# Designing a nanobody against a Fibrobacter DUF4258 protein

The surface this nanobody covers combines loops, strand residues and a short stretch of helix, with hydrophobic side chains lying among polar and acidic ones. It belongs to a DUF4258 domain-containing protein from an unclassified Fibrobacter.

Target sequence: MYKGGSKQNIGVLTKAIRKGILYMNIKFSEHAKQRMHERGITEEQIIHFFVTNEGLLGLKLSDKDESNLLADALIDGKKYRLVYNAVEDILVTVFPLK

Starting nanobody: QVQLVESGGGLVQAGGSLRLSCAASGSISRYPMQGWYRQAPGKQRELVAVILNERIIAYADSVEGRSTISSDNAKNTVYLQLSSLKPEDTAVYYCNARVVPEEDPTVTNKYWGQGTQVTVSS

Computed backbone of the complex, before any changes:
Amino acid sequence: MYKGGSKQNIGVLTKAIRKGILYMNIKFSEHAKQRMHERGITEEQIIHFFVTNEGLLGLKLSDKDESNLLADALIDGKKYRLVYNAVEDILVTVFPLK
Amino acid sequence: QVQLVESGGGLVQAGGSLRLSCAASGSISRYPMQGWYRQAPGKQRELVAVILNERIIAYADSVEGRSTISSDNAKNTVYLQLSSLKPEDTAVYYCNARVVPEEDPTVTNKYWGQGTQVTVSS
Repeated sequence: MYKGGSKQNIGVLTKAIRKGILYMNIKFSEHAKQRMHERGITEEQIIHFFVTNEGLLGLKLSDKDESNLLADALIDGKKYRLVYNAVEDILVTVFPLK
Repeated sequence: QVQLVESGGGLVQAGGSLRLSCAASGSISRYPMQGWYRQAPGKQRELVAVILNERIIAYADSVEGRSTISSDNAKNTVYLQLSSLKPEDTAVYYCNARVVPEEDPTVTNKYWGQGTQVTVSS
């Protein structure tokens, strides 16, 4: 299990980097940024999820878009589906699950 | 520096089996993501199978039940076993990995292999 940062603001991410906690270089579409803003999800939380898989509930490939992963994630106690394009390394969208 | 090299492609008859290998060079501490993609002529590259964080596996519907992705990370190698091959499985198969190198655990790098041709004849 890898060490990871899970904090939601810039100061906390900086502290995680100083501890040697890794994160991926993920691009975010403008649509994903809007959906994240509406739901109070930060880019740091998304990066932490993909680096550590903390909160991973399920993973499957999209049957309609050959490049997209559908990852179900528990973030701050709420369930979301993340639509991630693994070819282009871009978060396409995020939406809540029950 | 990491390089990925695929092997194991070739010509195979329909109904046959093939094992693809992807060997990574370099000192690697962990793999956040390891995957196989394929691209048939005139089509978009598609994800075939993926291992997330060395443990969570998913398959595209088109190959589920006919493929197995596995890894031997002590040998820096990921495999894709294909069985019950069909002509529509004909494609160039690429491996892709996200890698945390041992020399710098603060980075994650992405690499693609050059591809290996799989041709399934009827």

All structures and binding verdicts here come from computation, not experiment. Numbering runs sequentially along each chain, without an antibody scheme. Swaps are always in the nanobody, and each candidate is compared with the running best, initially the starting design.

## Candidate 1

What follows from R to N at position 30 (CDR1) and P to T at position 105 (CDR3)? R30 hydrogen-bonds to the backbone of target V51, while P105 grazes target L22.

Predicted binding is essentially unchanged, so the starting design stays. N30 has no steady partner and T105 brushes target Y23, suggesting that the arginine's bond is dispensable.

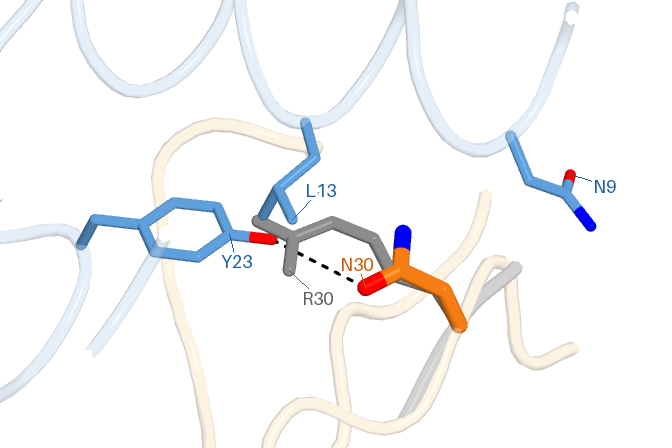
R to N at position 30 near target N9, L13 and Y23, with the old binder overlaid on the new pose (old side chain gray, new orange, target blue). These views use one predicted model apiece and draw its polar contacts as dashes; a bond that most other predictions lack is treated as absent in the text.

## Candidate 2

How do A to L at position 58 (CDR2) and R to K at position 98 (CDR3) fare? A58 rests against target L59 and K60; R98 touches target M24 and forms a salt bridge with target D89.

This candidate is expected to be a weaker binder and is dropped. No reliable pose emerges, leaving the cause open.

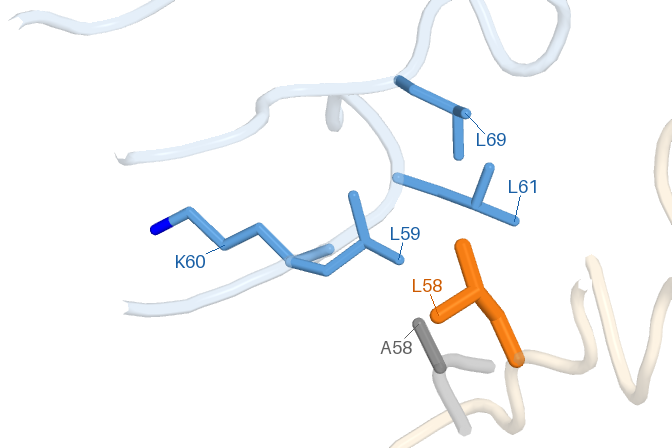
A to L at position 58, with target L59, K60, L61 and L69.

## Candidate 3

What about R to Y at position 98 and K to H at position 110, both in CDR3? Each old residue pairs its charge with target D89, and R98 also touches target M24.

The pair is predicted to boost binding greatly and becomes the running best. In a shifted pose, Y98 lies against target M24, Y84 and A86 and hydrogen-bonds to Y84 and D89. H110 touches target A86 and also bonds to D89. Rings that combine packing with hydrogen bonding may suit this partly hydrophobic patch, though neither swap is isolated.

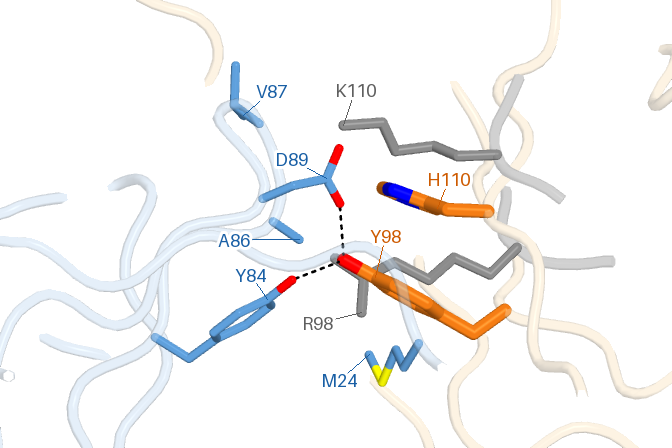
R to Y at position 98 and K to H at position 110, with target M24, Y84, A86 and D89.

## Candidate 4

Where do N to H at position 53 (CDR2) and Y to F at position 98 lead? Nanobody N53 touches and bonds to target N53, while Y98 bonds to target Y84 and D89.

They are predicted to diminish binding and are discarded. H53 adds a bond to the backbone of target F50. F98 still contacts target M24 and Y84, but without a hydroxyl it loses the hydrogen bonds, a plausible cost.

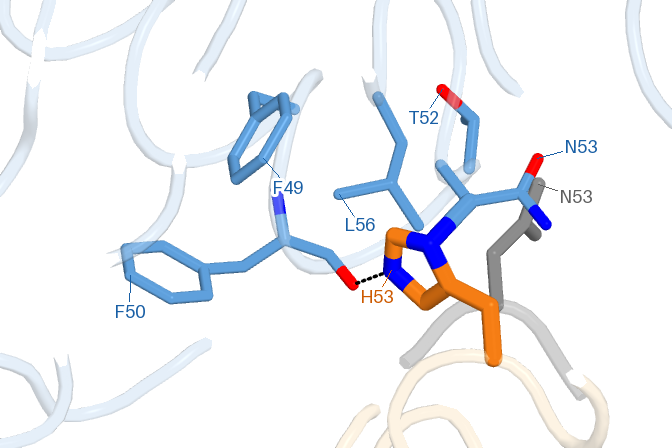
N to H at position 53, with target F50, T52, N53 and L56.

## Candidate 5

What comes of S to N at position 29 (CDR1) and P to D at position 105? S29 has no steady target contact, and P105 grazes target L22.

Expected binding stays level, and the running best remains. Both new residues are similarly peripheral, which probably explains the tolerance.

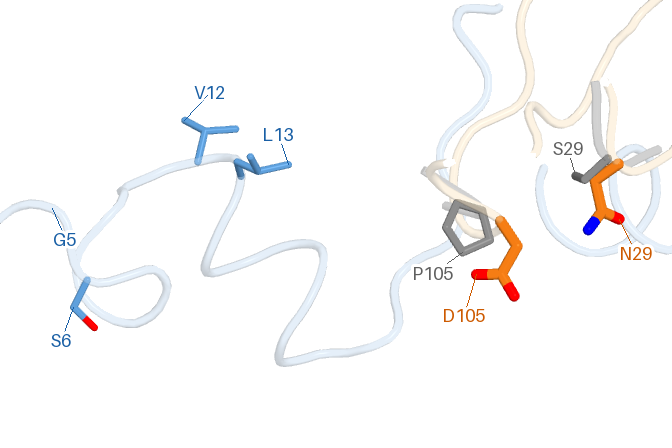
P to D at position 105 and S to N at position 29, with target G5, S6, V12 and L13.

## Candidate 6

How does S to F at position 29 combine with Y to R at position 98? S29 makes no lasting contact, whereas Y98 nestles among target M24, Y84 and A86.

A much weaker binder is expected, so neither is kept. The pose is uncertain; losing the tyrosine ring may contribute.

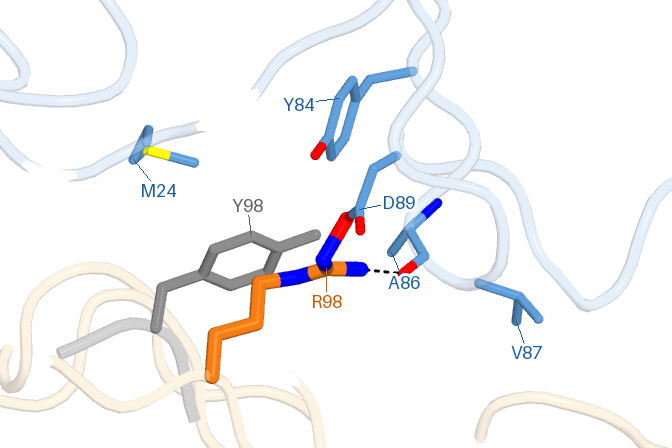
Y to R at position 98, with target M24, Y84, A86 and D89.

## Candidate 7

What happens with Y to R at position 98 and H to R at position 110? Both old rings touch target A86 and bond to target D89.

Binding is predicted to diminish sharply, and the candidate is set aside. Both arginines form salt bridges with target D89, but the pose moves and nanobody P32 and M33 lose hydrophobic contacts. Charge pairing apparently cannot make up for that packing.

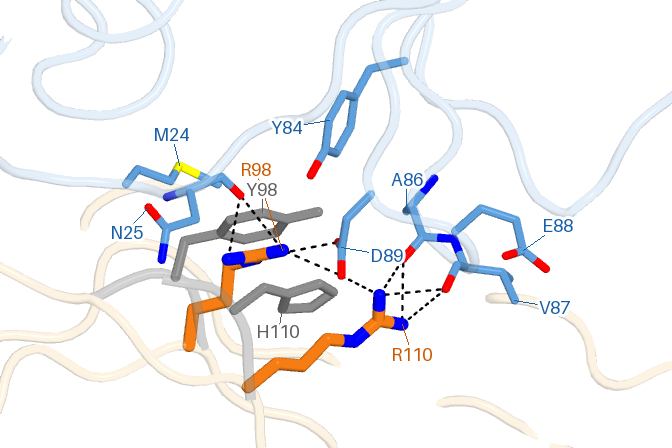
Y to R at position 98 and H to R at position 110, with target M24, A86, V87 and D89.

## Candidate 8

And Y to R at position 98 with T to I at position 108 (CDR3)? Both old residues touch target M24, and T108 bonds backbone to backbone with target Y23.

This is expected to be a far weaker binder and goes no further. Without a dependable pose, contacts cannot explain why.

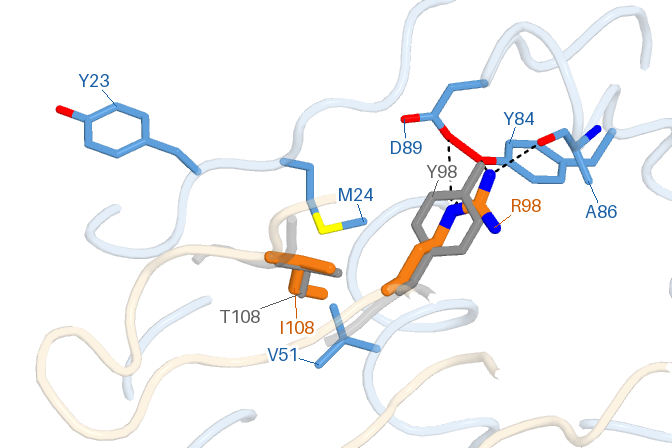
Y to R at position 98 and T to I at position 108, with target Y23, M24, Y84 and D89.

## Candidate 9

What do Y to H at position 98 and E to Y at position 102 (CDR3) bring? Y98 spans target M24, Y84, A86 and D89; E102 has no steady partner.

They are predicted to diminish binding greatly and are rejected. The pose shifts, and Y102 finds no partner either. H98 keeps target M24 and D89 but loses Y84 and A86, perhaps because its ring is smaller.

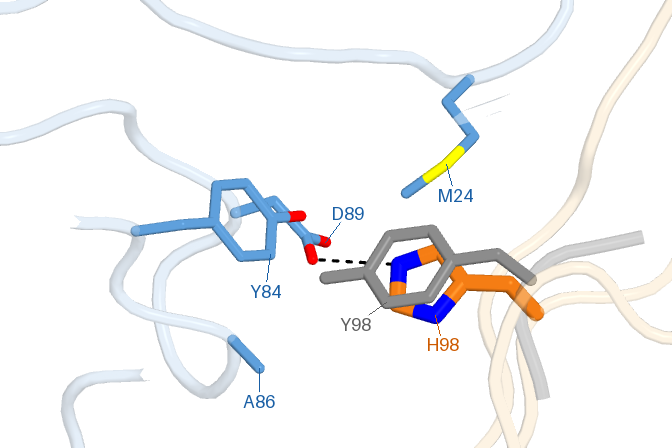
Y to H at position 98, with target M24, Y84, A86 and D89.

## Candidate 10

How does CDR2 respond to L to Y at position 52 and N to Y at position 53? L52 sits against target N53, L56 and L59, and nanobody N53 bonds to target N53.

Expect a much weaker binder; the running best stands. The tyrosines bond to the target backbone from F49 to T52, yet nanobody P32 and V50 lose packing. Their bulk may unsettle neighbouring contacts.

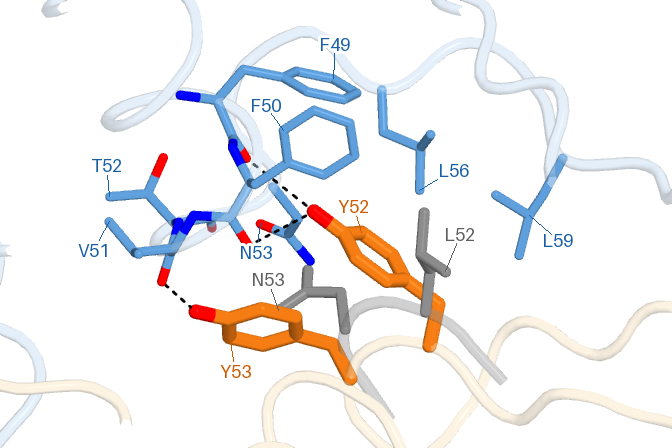
L to Y at position 52 and N to Y at position 53, with target F49 to N53, L56 and L59.

## Candidate 11

What results from I to L at position 28 (CDR1) and T to F at position 108? I28 lacks steady target contacts; T108 touches target M24 and bonds to the backbone of target Y23.

The swaps are predicted to diminish binding and are not retained. L28 stays uninvolved, while F108 adds target L22, F50 and V51. However, Y98 loses target M24 and T106 loses its backbone bond to target Y23, so the ring may displace useful contacts.

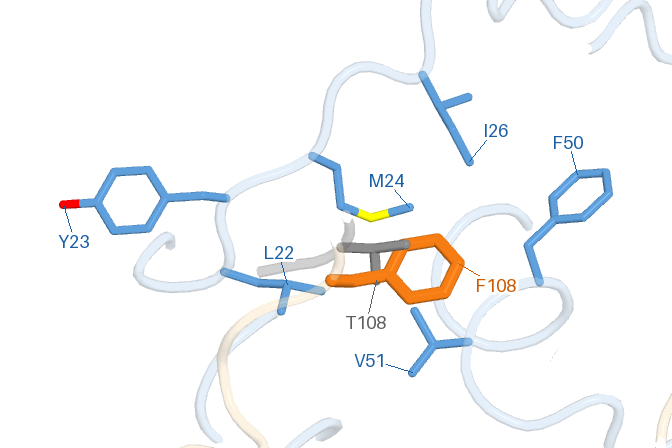
T to F at position 108, with target L22, Y23, M24, F50 and V51.

## Candidate 12

What about E to G at position 54 (CDR2) and H to L at position 110? E54 has no steady partner, while H110 touches target A86 and bonds to target D89.

This candidate is expected to be a stronger binder and becomes the running best. G54 makes no steady contact, L110 leans on target D89, and nanobody M33 moves onto target F50 and Y84. Position 110 seems not to need a hydrogen bond, though either swap could drive the gain.

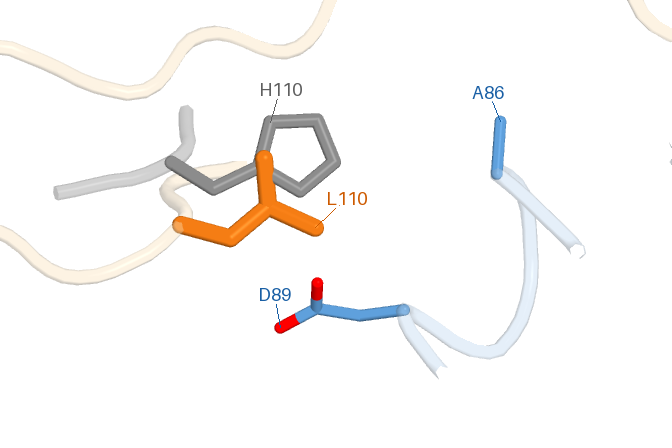
H to L at position 110, with target A86 and D89.

## Candidate 13

How do N to L at position 53 and N to G at position 109 (CDR3) fare? Nanobody N53 bonds to target N53 and the V51 backbone; N109 bonds to target N25.

A far weaker binder is expected, and both are dropped. No trustworthy pose appears, but neither replacement has a hydrogen-bonding side chain, which may matter.

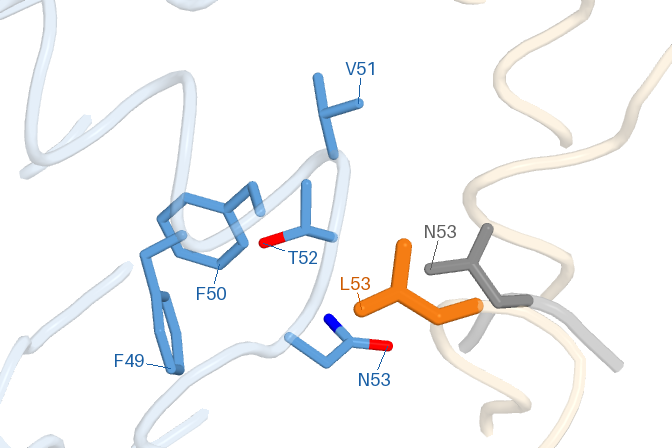
N to L at position 53, overlaid on the earlier pose, with target F50, V51, T52 and N53.

## Candidate 14

What follows from P to I at position 32 (CDR1) and Y to M at position 98? Both old residues touch target M24, and Y98 now bonds to target D89 and the N25 backbone.

The pair is predicted to diminish binding steeply and is abandoned. In an altered pose, I32 meets target V51 while M98 only skims target M24, Y84 and D89. Methionine probably cannot replace tyrosine's flat face and hydroxyl.

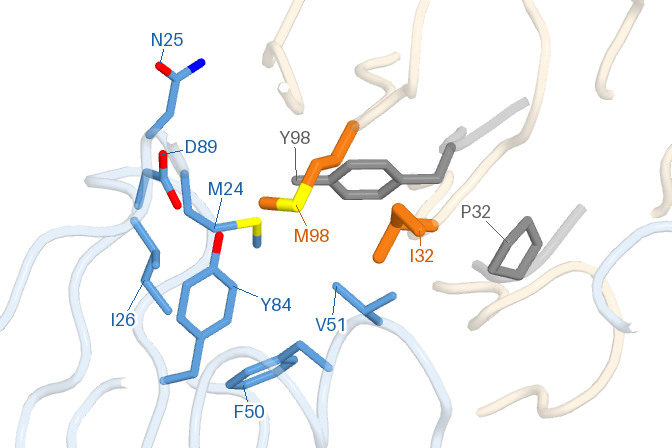
Y to M at position 98 and P to I at position 32, with target M24, V51, Y84 and D89.

## Candidate 15

Where do L to P at position 52 and T to S at position 106 (CDR3) lead? L52 contacts target N53 and L59; T106 bonds backbone to backbone with target Y23.

The result is expected to be a much weaker binder, so nothing carries forward. S106 preserves the bond, but P52 touches only target L59. Proline's shorter reach and constrained backbone make it the likelier cause.

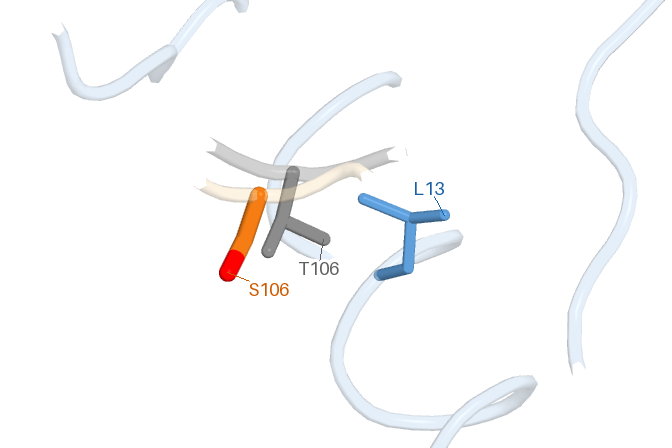
T to S at position 106 near target L13, with the old binder overlaid on the new pose.

## Candidate 16

What happens with Y to R at position 98 and T to M at position 108? Y98 engages target M24, N25 and D89; T108 touches target L22 and M24 and bonds to the Y23 and N25 backbone.

Predicted binding barely moves, and the running best stays. R98 bonds to target Y84 and pairs with D89, while M108 covers target L22 to M24 and V51. That wider packing, or the earlier swaps, may explain why arginine is tolerated here.

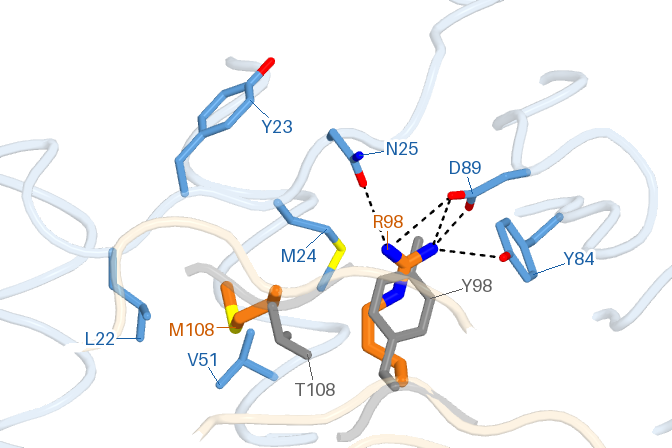
T to M at position 108 and Y to R at position 98, with target M24, V51, Y84 and D89 and the old binder overlaid on the new pose.

## Candidate 17

What comes of P to V at position 32 and L to S at position 52? P32 rests on target M24, and L52 on target N53 and L59.

They are predicted to diminish binding greatly and are discarded. The pose shifts, with V32 meeting target V51. S52 bonds to target N53 but gives up L59, and that lost hydrophobic contact may be costly.

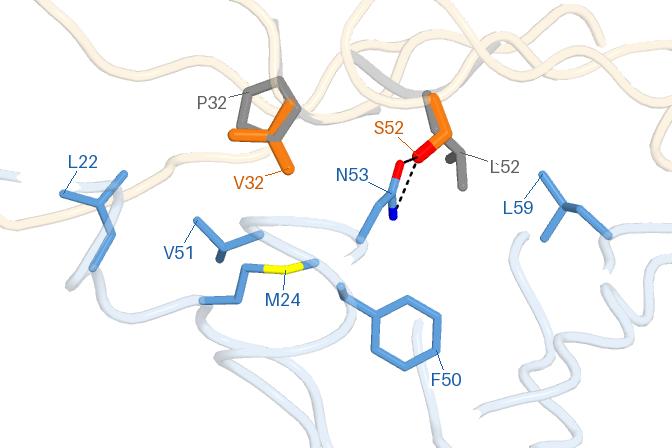
P to V at position 32 and L to S at position 52, with target M24, V51, N53 and L59.

## Candidate 18

How does I to L at position 56 (CDR2) combine with T to F at position 108? I56 contacts target N53, L56 and L59, while T108 lies along target L22 to N25.

A far weaker binder is expected, leaving the running best in place. The pose is unresolved, though phenylalanine at 108 also accompanied an earlier decline.

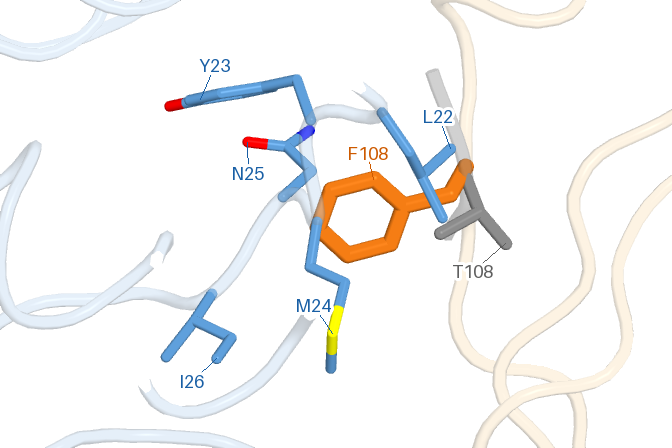
T to F at position 108, overlaid on the earlier pose, with target L22 to I26.

## Candidate 19

What do I to T at position 57 (CDR2) and V to Q at position 107 (CDR3) bring? I57 grazes target L59, and V107 grazes target L13, L22 and Y23.

Together they are predicted to boost binding, giving a new running best. T57 still skims target L59, Q107 brushes target N25, and Y98 gains a bond to the backbone of target I26. Such light contacts do not explain the gain, which may be indirect.

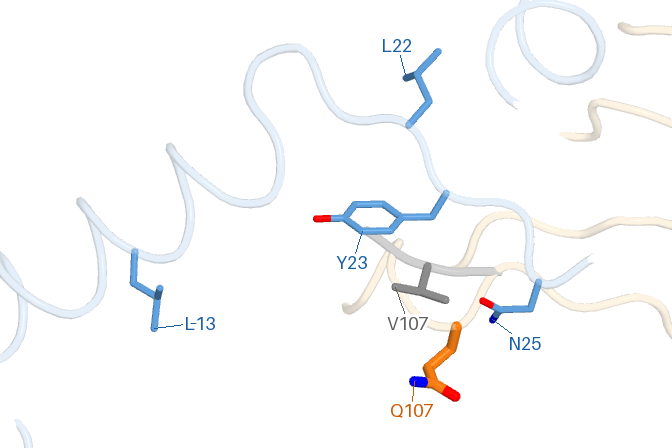
V to Q at position 107, with target L13, L22, Y23 and N25.

## The overall best design

Candidate 19 carries G54, T57, Y98, Q107 and L110. It has a confidently modelled interface and is expected to be a much stronger binder than the start.

Final nanobody: QVQLVESGGGLVQAGGSLRLSCAASGSISRYPMQGWYRQAPGKQRELVAVILNGRITAYADSVEGRSTISSDNAKNTVYLQLSSLKPEDTAVYYCNAYVVPEEDPTQTNLYWGQGTQVTVSS

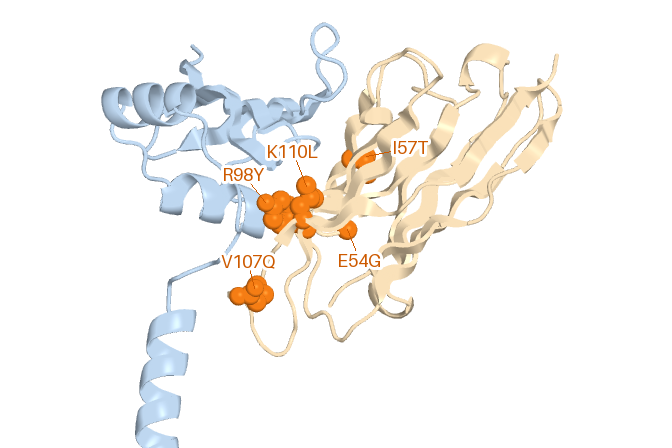
The final complex, with the target pale blue, the nanobody pale orange and side chains that differ from the start as orange spheres.

## What this target wants

The predictions favor tyrosine at nanobody position 98, packing against target M24 and I26 while hydrogen-bonding to D89 and the nearby backbone. Position 110 works with uncharged leucine beside target A86 and D89. Nanobody T106, T108 and N109 add hydrogen bonds to target N25.

In CDR2, the models favor hydrophobic L52, I56 and A58 against target L56 and L59, with a compact polar asparagine at 53. Nanobody P32 and M33 cover target F50, V51, L69 and Y84, while framework Y37, R45, L47 and W112 pack around target L61, L69, A86 and V87.

Because swaps came in pairs, individual effects remain uncertain. Still, the predictions argue against replacing P32, L52 or N53 in the nanobody, placing phenylalanine at 108, or trading Y98 for a salt bridge, which breaks even only in the candidate carrying M108.